Q: The target is a putative bacterial quinol monooxygenase: MAELEIDPARLESYKAAVKEEMETSVRVEPGVLAIYAVAEKHNPSKLRFFEMYADEAAYTAHIESAHFKKYVTTTQIMITSRRLIDTVPVQLSAKRK

The starting minibinder is: SNNGKYLSQKDMRAFKALVKEMLDKKYTSDEVIKKVEEFFEKTGATKLLERFRKRVKKAEKKEGKKLSADNIIAHGILAALNL

The predicted pose of the binder on its target:
């Protein structure tokens, strides 16, 4: 799990960049099983990300990808704080189409 | 204070400013390598410098050619994040 704080003046640009990166990742990387991002309702510059990869090799392929690197260079100045929290799944449930 | 494995918050802000400068002024690949290495040396971030060099060397070997400036900048950011 990741927690990010975004510069409020750049929030809309950040959201556009992360949306493109996340949509591309799910579309082109079979090892990216899920990437979800939510913002706090009353603190919209604070985002939380839940990411699920098939294995460590899938995670490595993701962070080395061209679309992830483009996201990194585009958004680096926009992110004011980053916190990585190691988690294990308790329950993962989703409704099928 | 963390044996060269992490940048302080002050040094991370300075690194972000360096990244912005290199992107805005369109530094060449060689200029980017030089500036990132100098930054990690100056800040005492010797493990991040080592990680950056390994990232660039591995990526150039994989592609069989010199990396673009933007690609090298991305490797600098990933190294600074210990990724």
């Amino acid at each position: 799990m990741a927690e990010l704080e975004i510069d409020p003046a750049r929030l809309e640009s950040y959201k556009a960049a992360v949306k493109e990166e996340m949509e591309t990742s799910v579309r082109v990387e079979p090892g990216v099983l899920a990437i979800y991002a939510v913002a706090e309702k009353h603190n919209p510059s604070k985002l939380r990300f839940f990411e699920m990869y098939a294995d460590e090799a899938a995670y490595t392929a993701h962070i080395e990808s061209a679309h992830f690197k483009k996201y990194v260079t585009t958004t680096q100045i926009m992110i004011t704080s980053r916190r990585l929290i190691d988690t294990v799944p308790v329950q993962l449930s989703a409704k099928r189409k | 204070s963390n044996n060269g494995k992490y940048l302080s918050q002050k040094d991370m802000r300075a690194f972000k400013a360096l990244v912005k400068e290199m992107l805005d002024k369109k530094y060449t690949s060689d200029e980017v390598i030089k500036k990132v290495e100098e930054f990690f040396e100056k800040t005492g971030a010797t493990k991040l410098l080592e990680r950056f060099r390994k990232r660039v060397k591995k990526a150039e070997k994989k592609e069989g050619k010199k990396l673009s400036a933007d690609n090298i900048i991305a490797h600098g950011i990933l190294a600074a994040l210990n990724l």

A: All the structures and outcomes here are computed, and none has been measured in an experiment.

Q: The first mutant is Val19Lys. In the binder's first helix, Val19 rests against the target's Gln76. What does lysine do?

A: It is expected to hurt, and no reliable binding pose emerges. Valine offers a compact nonpolar surface, so a long, charged side chain probably fits poorly here.

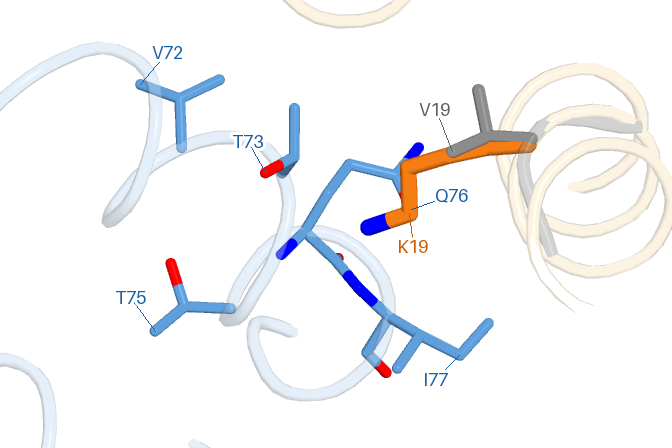
Val19Lys overlaid on the earlier pose near target Gln76 and Ile77, with the old side chain gray, the new one orange and target residues blue. The close-ups each come from a single predicted structure, whose polar contacts are dashed; a bond that most other predictions lack is treated as absent in the text.

Q: What about Arg55Asn/Ala74Trp/Ile77Thr? Arg55, in helix 3, forms a salt bridge with target Glu64. In helix 4, Ala74 touches the target's Lys69, and Ile77 lies against its Val72, Thr73 and Gln76.

A: This is predicted to hurt, and the binder's placement becomes uncertain. Tryptophan may crowd the interface, or threonine may supply too little nonpolar surface, but the three effects can't be separated.

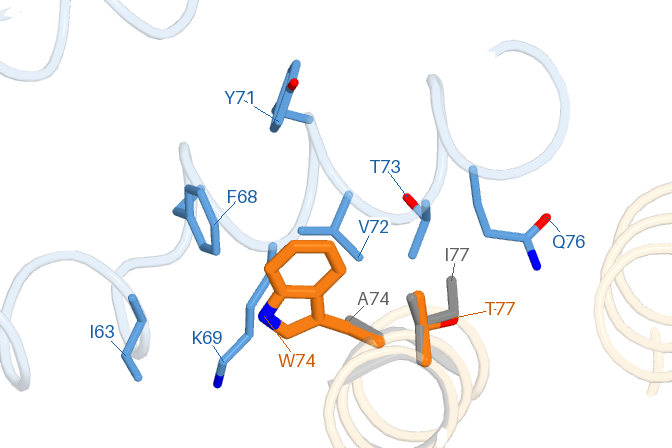
Ala74Trp and Ile77Thr superimposed on the earlier pose, beside target Lys69, Val72, Thr73 and Gln76.

Q: Next is Lys16Asn/Leu81Ile. Lys16, in helix 1, touches target Gln76 and hydrogen-bonds to the backbone of target Ile79. Leu81, in helix 4, meets target Arg82.

A: The pair is expected to help and becomes the working design. Asn16 hydrogen-bonds to Gln76, Ile81 keeps the Arg82 contact, and binder Leu83 now reaches target Leu84, while binder Val19 and Lys20 lose their contacts. Pairing two amides may suit this spot, though either mutation could be responsible.

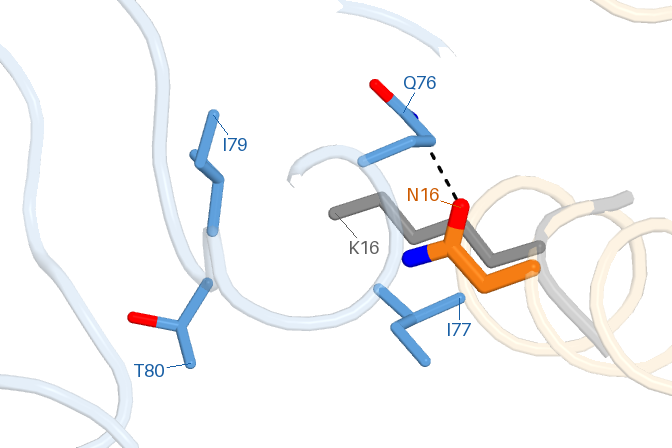
Lys16Asn beside target Gln76, Ile77 and Ile79.

Q: Binder Asn71, in helix 4, hydrogen-bonds to target Lys69. How does Asn71Asp fare?

A: The prediction is essentially unchanged, so Asn71 stays. Aspartate could in principle pair with lysine, but it only grazes Lys69, suggesting that the original hydrogen bond contributes little.

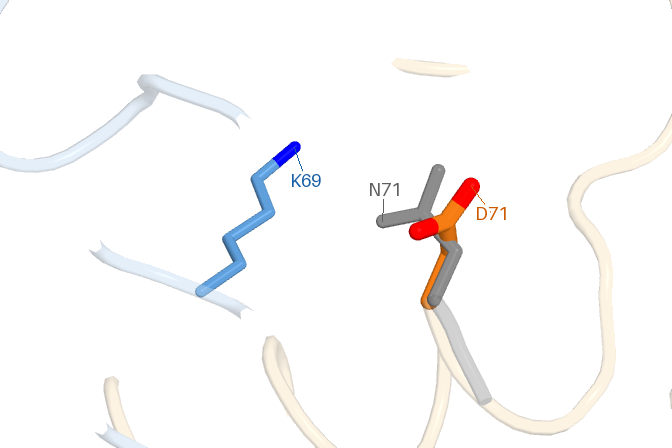
Asn71Asp and target Lys69.

Q: And Arg55Lys/Ala74Gly/His75Trp? Arg55 pairs with target Glu64, Ala74 touches target Lys69, and His75 hydrogen-bonds to that same lysine.

A: Together they should hurt badly, and the model finds no dependable pose. Glycine tends to destabilize helices and tryptophan needs room, so either might disturb helix 4, but neither is isolated.

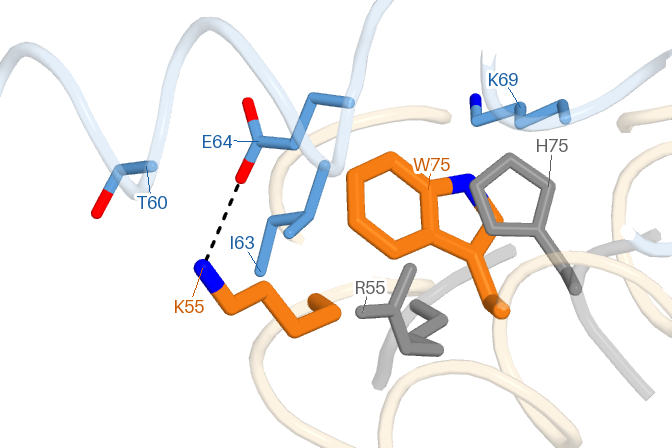
His75Trp and Arg55Lys near target Glu64 and Lys69.

Q: Ile77Leu changes the binder residue lying against target Val72, Thr73 and Gln76. What follows?

A: It is expected to hurt a great deal, leaving no trustworthy pose. Leucine is as large and about as hydrophobic as isoleucine but branches farther from the backbone. Shape therefore seems to matter, and the earlier threonine, though branched like isoleucine, was smaller and polar.

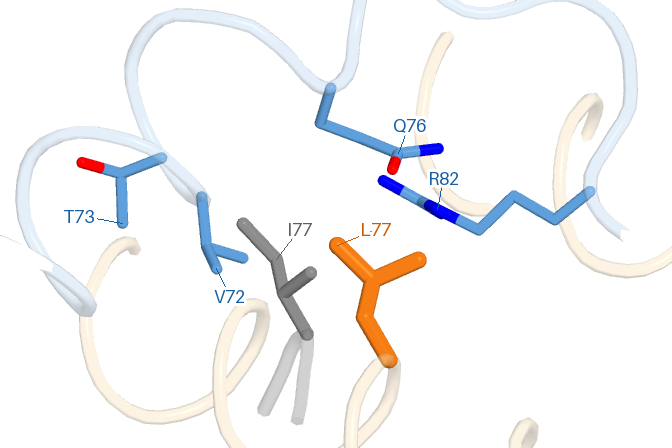
Ile77Leu among target Val72, Thr73 and Gln76.

Q: In the working design, binder Val19 has no consistent target contact. What does Val19Ile do?

A: It is predicted to help and is carried forward. Ile19 settles against the target's Gln76 and Ile77, and binder Leu23 takes up a contact with target Thr73 as binder Ile77 loses one. The extra carbon probably closes a gap without the charge that lysine brought.

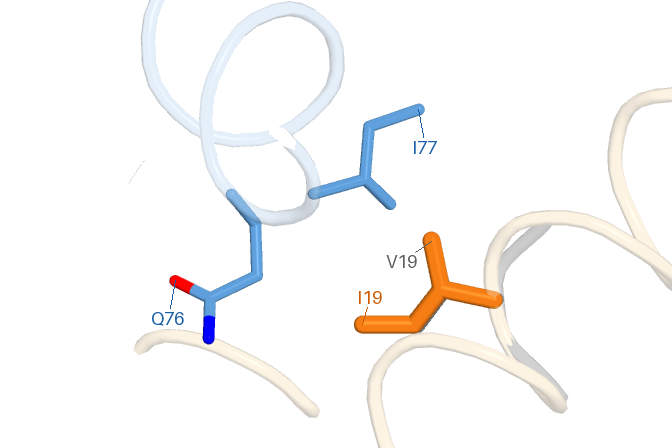
Val19Ile facing target Gln76 and Ile77.

Q: Now Glu31Gln/Asp70Glu/Asn71Thr. Glu31, in helix 2, makes no lasting contact, Asp70 brushes target Thr73, and Asn71 hydrogen-bonds to target Lys69.

A: These are expected to help, and all three join the working design. Gln31 stays off the interface and Thr71 only skims Lys69. Binder Glu70 and Ala74 now hydrogen-bond to Thr73 through their backbones, and binder Ile73 rests on it. Helix 4 may be better seated, though no single mutation can take the credit.

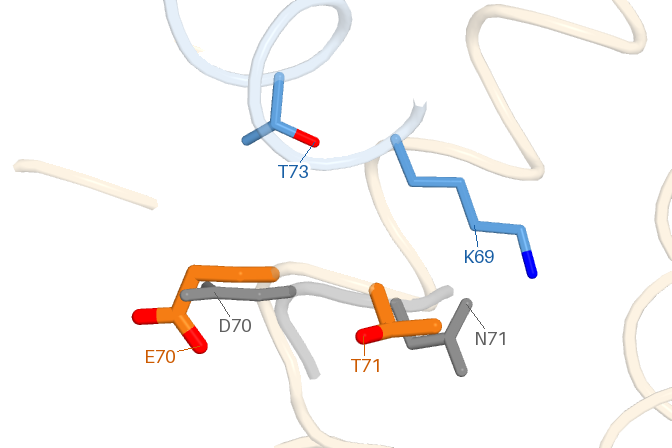
Asp70Glu and Asn71Thr with target Lys69 and Thr73.

Q: What of Asn16Lys/Lys61Glu/Ile81Leu? Asn16 hydrogen-bonds to the target's Gln76 and touches its Ile77. Lys61, in helix 3, has no stable contact, and Ile81 meets target Arg82.

A: The combination should hurt severely, and its pose is unreliable. It undoes an earlier favorable pair while reversing a charge, so the cause is ambiguous.

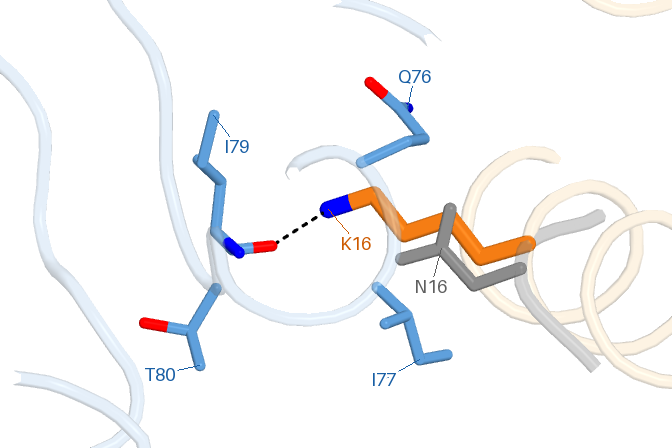
Asn16Lys near target Gln76, Ile77 and Ile79.

Q: And Asn16Lys alone, replacing that same partner of target Gln76 and Ile77?

A: Even alone, it is expected to hurt greatly. Lys16 touches Gln76 and regains its hydrogen bond to the Ile79 backbone, but binder Ile19 loses both its contacts. The longer side chain may hold helix 1 in a less favorable position, which could also account for the previous mutant.

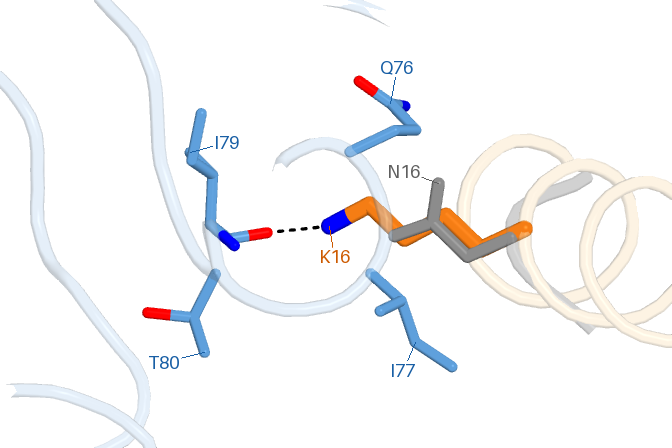
Asn16Lys with target Gln76, Ile77 and Ile79.

Q: Asn3Leu/Leu83Met alters loops at both ends of the binder. Asn3 has no regular partner, and Leu83 lies against target Leu84.

A: Little difference is predicted, and neither is kept. Leu3 remains off the interface, while Met83 spreads over target Ile63, Phe68 and Leu84. Flexible methionine appears compatible with this hydrophobic patch, but the added contacts bring no evident gain.

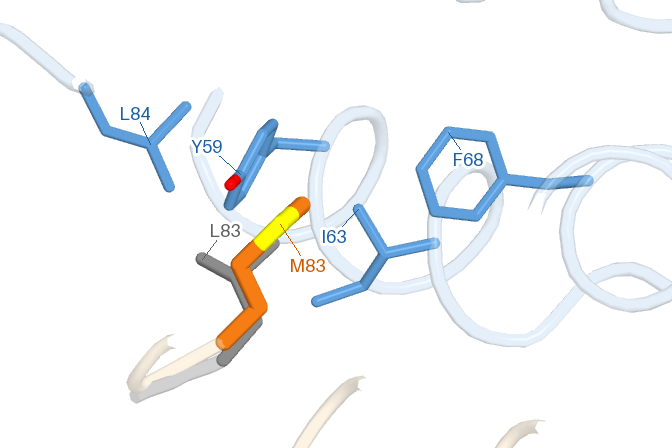
Leu83Met beside target Ile63, Phe68 and Leu84.

Q: How about Tyr6Ile/Arg55Asn/His75Asp? Tyr6 sits in a loop without a steady partner, Arg55 forms its salt bridge with target Glu64, and His75 now leans on target Lys69.

A: This set is expected to help and becomes the working design. Asp75 forms a salt bridge with Lys69, and binder Leu78 also rests on that lysine. Ile6 and Asn55 make no consistent contact, but binder Lys58 takes over pairing with Glu64. Asn16 loses its contact with target Ile77. The new charge pairs are a plausible explanation, although the mutations aren't separated.

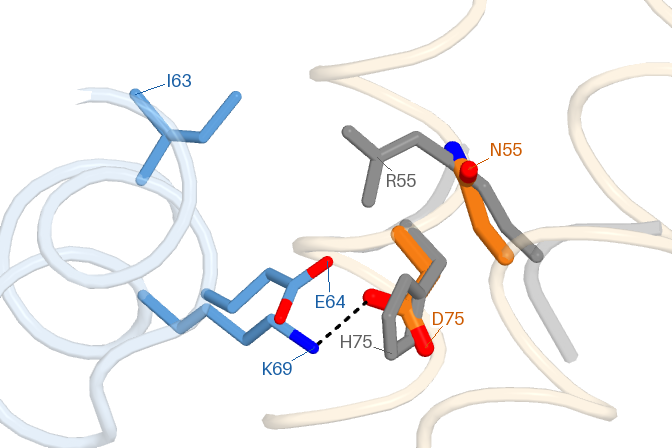
His75Asp and Arg55Asn near target Lys69 and Glu64.

Q: Then Ser1Tyr/Ile19Val/Glu70Tyr. Ser1 grazes target Asp86, Ile19 sits against target Ile77, and the backbone of Glu70 hydrogen-bonds to target Thr73.

A: The prediction is that they hurt heavily. Tyr70 keeps the backbone bond, adds hydrogen bonds to the target's Lys70 backbone and Thr74, and lies against its Lys70 and Thr73. Asn16 also nestles against Gln76. However, Tyr1 has no lasting contact and Val19 hardly reaches Ile77. Shortening residue 19 is a reasonable suspect, given isoleucine's earlier advantage.

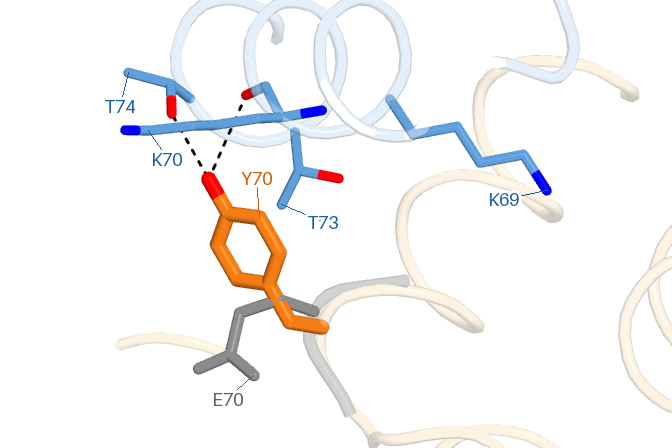
Glu70Tyr alongside target Lys70, Thr73 and Thr74.

Q: What happens with Ser1Asp/Asp75Ser? Ser1 lightly touches target Asp86, and Asp75 pairs with target Lys69.

A: They are expected to hurt considerably. Neither new residue holds a contact, although binder Lys62 gains a hydrogen bond to the backbone of target Glu64. Losing the salt bridge is the likelier cause, but Asp1 might also be repelled by Asp86.

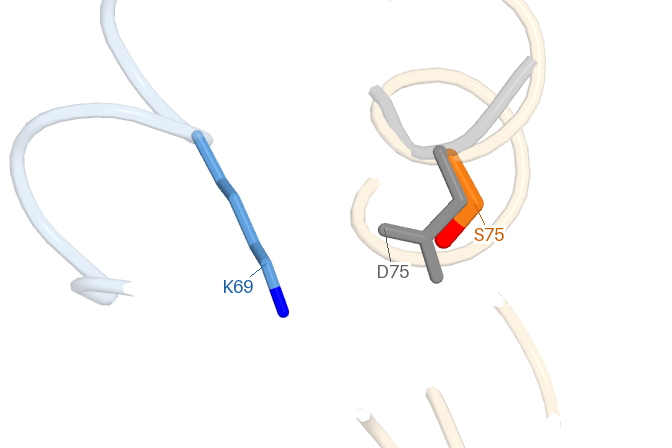
Asp75Ser and target Lys69.

Q: Binder Leu83 now touches target Phe68 and Leu84. What about Leu83Ile?

A: That should hurt. Ile83 keeps Leu84 and trades Phe68 for Ile63, while binder Leu78 picks up Phe68 and Asn16 gains contacts with target Gln76 and Ile77. These contacts don't readily explain the loss. Branching near the backbone may suit this position less than the shape of leucine or methionine.

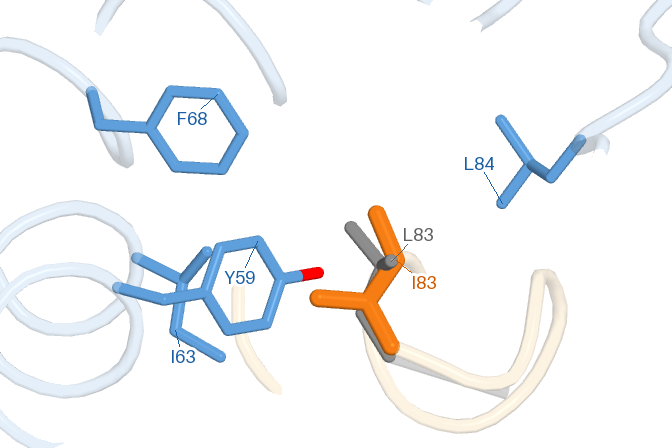
Leu83Ile among target Ile63, Phe68 and Leu84.

Q: Asp75Ser/Leu78Lys/Ile81Val lies entirely in helix 4. Asp75 pairs with target Lys69, Leu78 covers that lysine and target Val72, and Ile81 meets target Arg82.

A: It is predicted to hurt sharply, with no credible pose. The mutations remove an acid, put a positive charge near Lys69 and shrink a nonpolar side chain, and any of these could contribute.

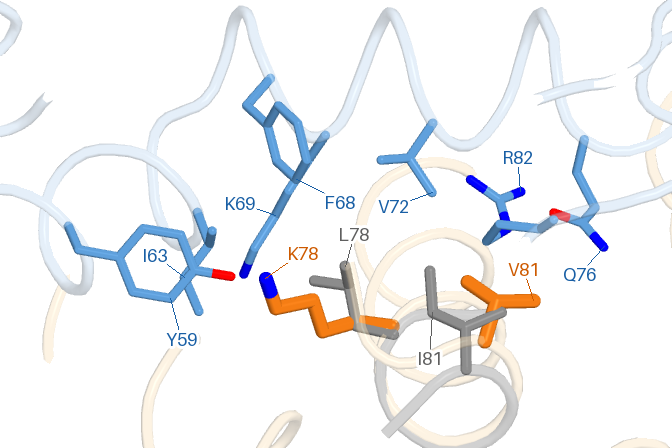
Leu78Lys and Ile81Val overlaid on the earlier pose, near target Lys69, Val72 and Arg82.

Q: And Lys62Ser/Ile81Leu/Leu83Arg? Lys62, in helix 3, brushes target Glu64, Ile81 touches target Arg82, and Leu83 lies against target Phe68 and Leu84.

A: These are expected to hurt substantially. Ser62 has no steady partner, and binder Lys58 fits less closely against Glu64. Leu81 still meets Arg82, while Arg83 keeps Leu84 and hydrogen-bonds to target Tyr59 but loses Phe68. A charge in that hydrophobic patch may be costly, though the other mutations could share the blame.

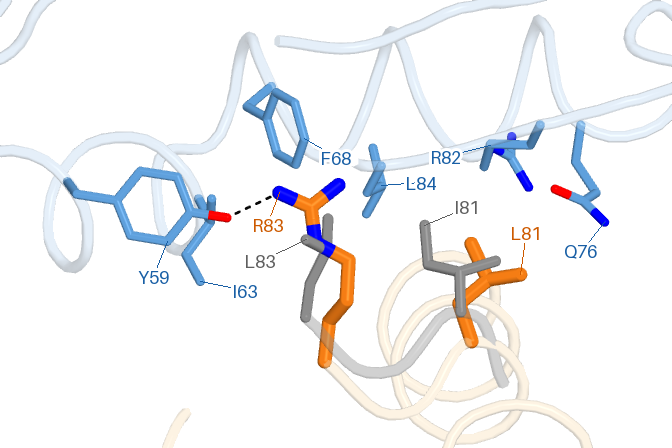
Leu83Arg and Ile81Leu near target Tyr59, Phe68, Arg82 and Leu84.

Q: Which design comes out best overall?

A: It is the one carrying Tyr6Ile/Lys16Asn/Val19Ile/Glu31Gln/Arg55Asn/Asp70Glu/Asn71Thr/His75Asp/Leu81Ile. It is predicted to bind far better than the start, with a confidently modelled interface.

Its sequence is: SNNGKILSQKDMRAFNALIKEMLDKKYTSDQVIKKVEEFFEKTGATKLLERFRKNVKKAEKKEGKKLSAETIIADGILAAINL

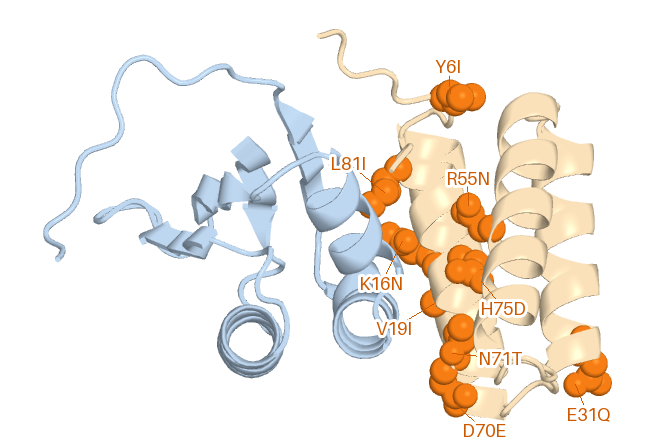
The final complex, with the target pale blue, the binder pale orange and the side chains that differ from the start as orange spheres.

Q: So what does this target want from a binder?

A: The predictions favor well-fitted nonpolar side chains along the target's helical surface from Lys69 to Ile77. Binder helix 4 supplies most of them: Ile73 against Thr73, a small Ala74 and Leu78 against Lys69 and Val72, and Ile77 against Val72 and Gln76. Farther along, binder Ile81 meets Arg82, and leucine or methionine at 83 covers Phe68 and Leu84. From helix 1, Ile19 reaches target Ile77 and Leu23 reaches Thr73.

The favored polar contacts are binder Asn16 with Gln76, Asp75 with Lys69, Lys58 with Glu64, and the backbones of binder residues 70 and 74 with Thr73. The evidence for individual side chains is clearest at 16, 19, 77 and 83, where single mutations isolate the effect.

The predictions argue against lysine at 16 or 19, leucine at 77 and isoleucine at 83. Less directly, they disfavor losing the acid at 75, tryptophan or glycine at 74, and positive charges at 78 or 83. Here the shape and placement of a side chain appear to matter more than how many contacts it makes.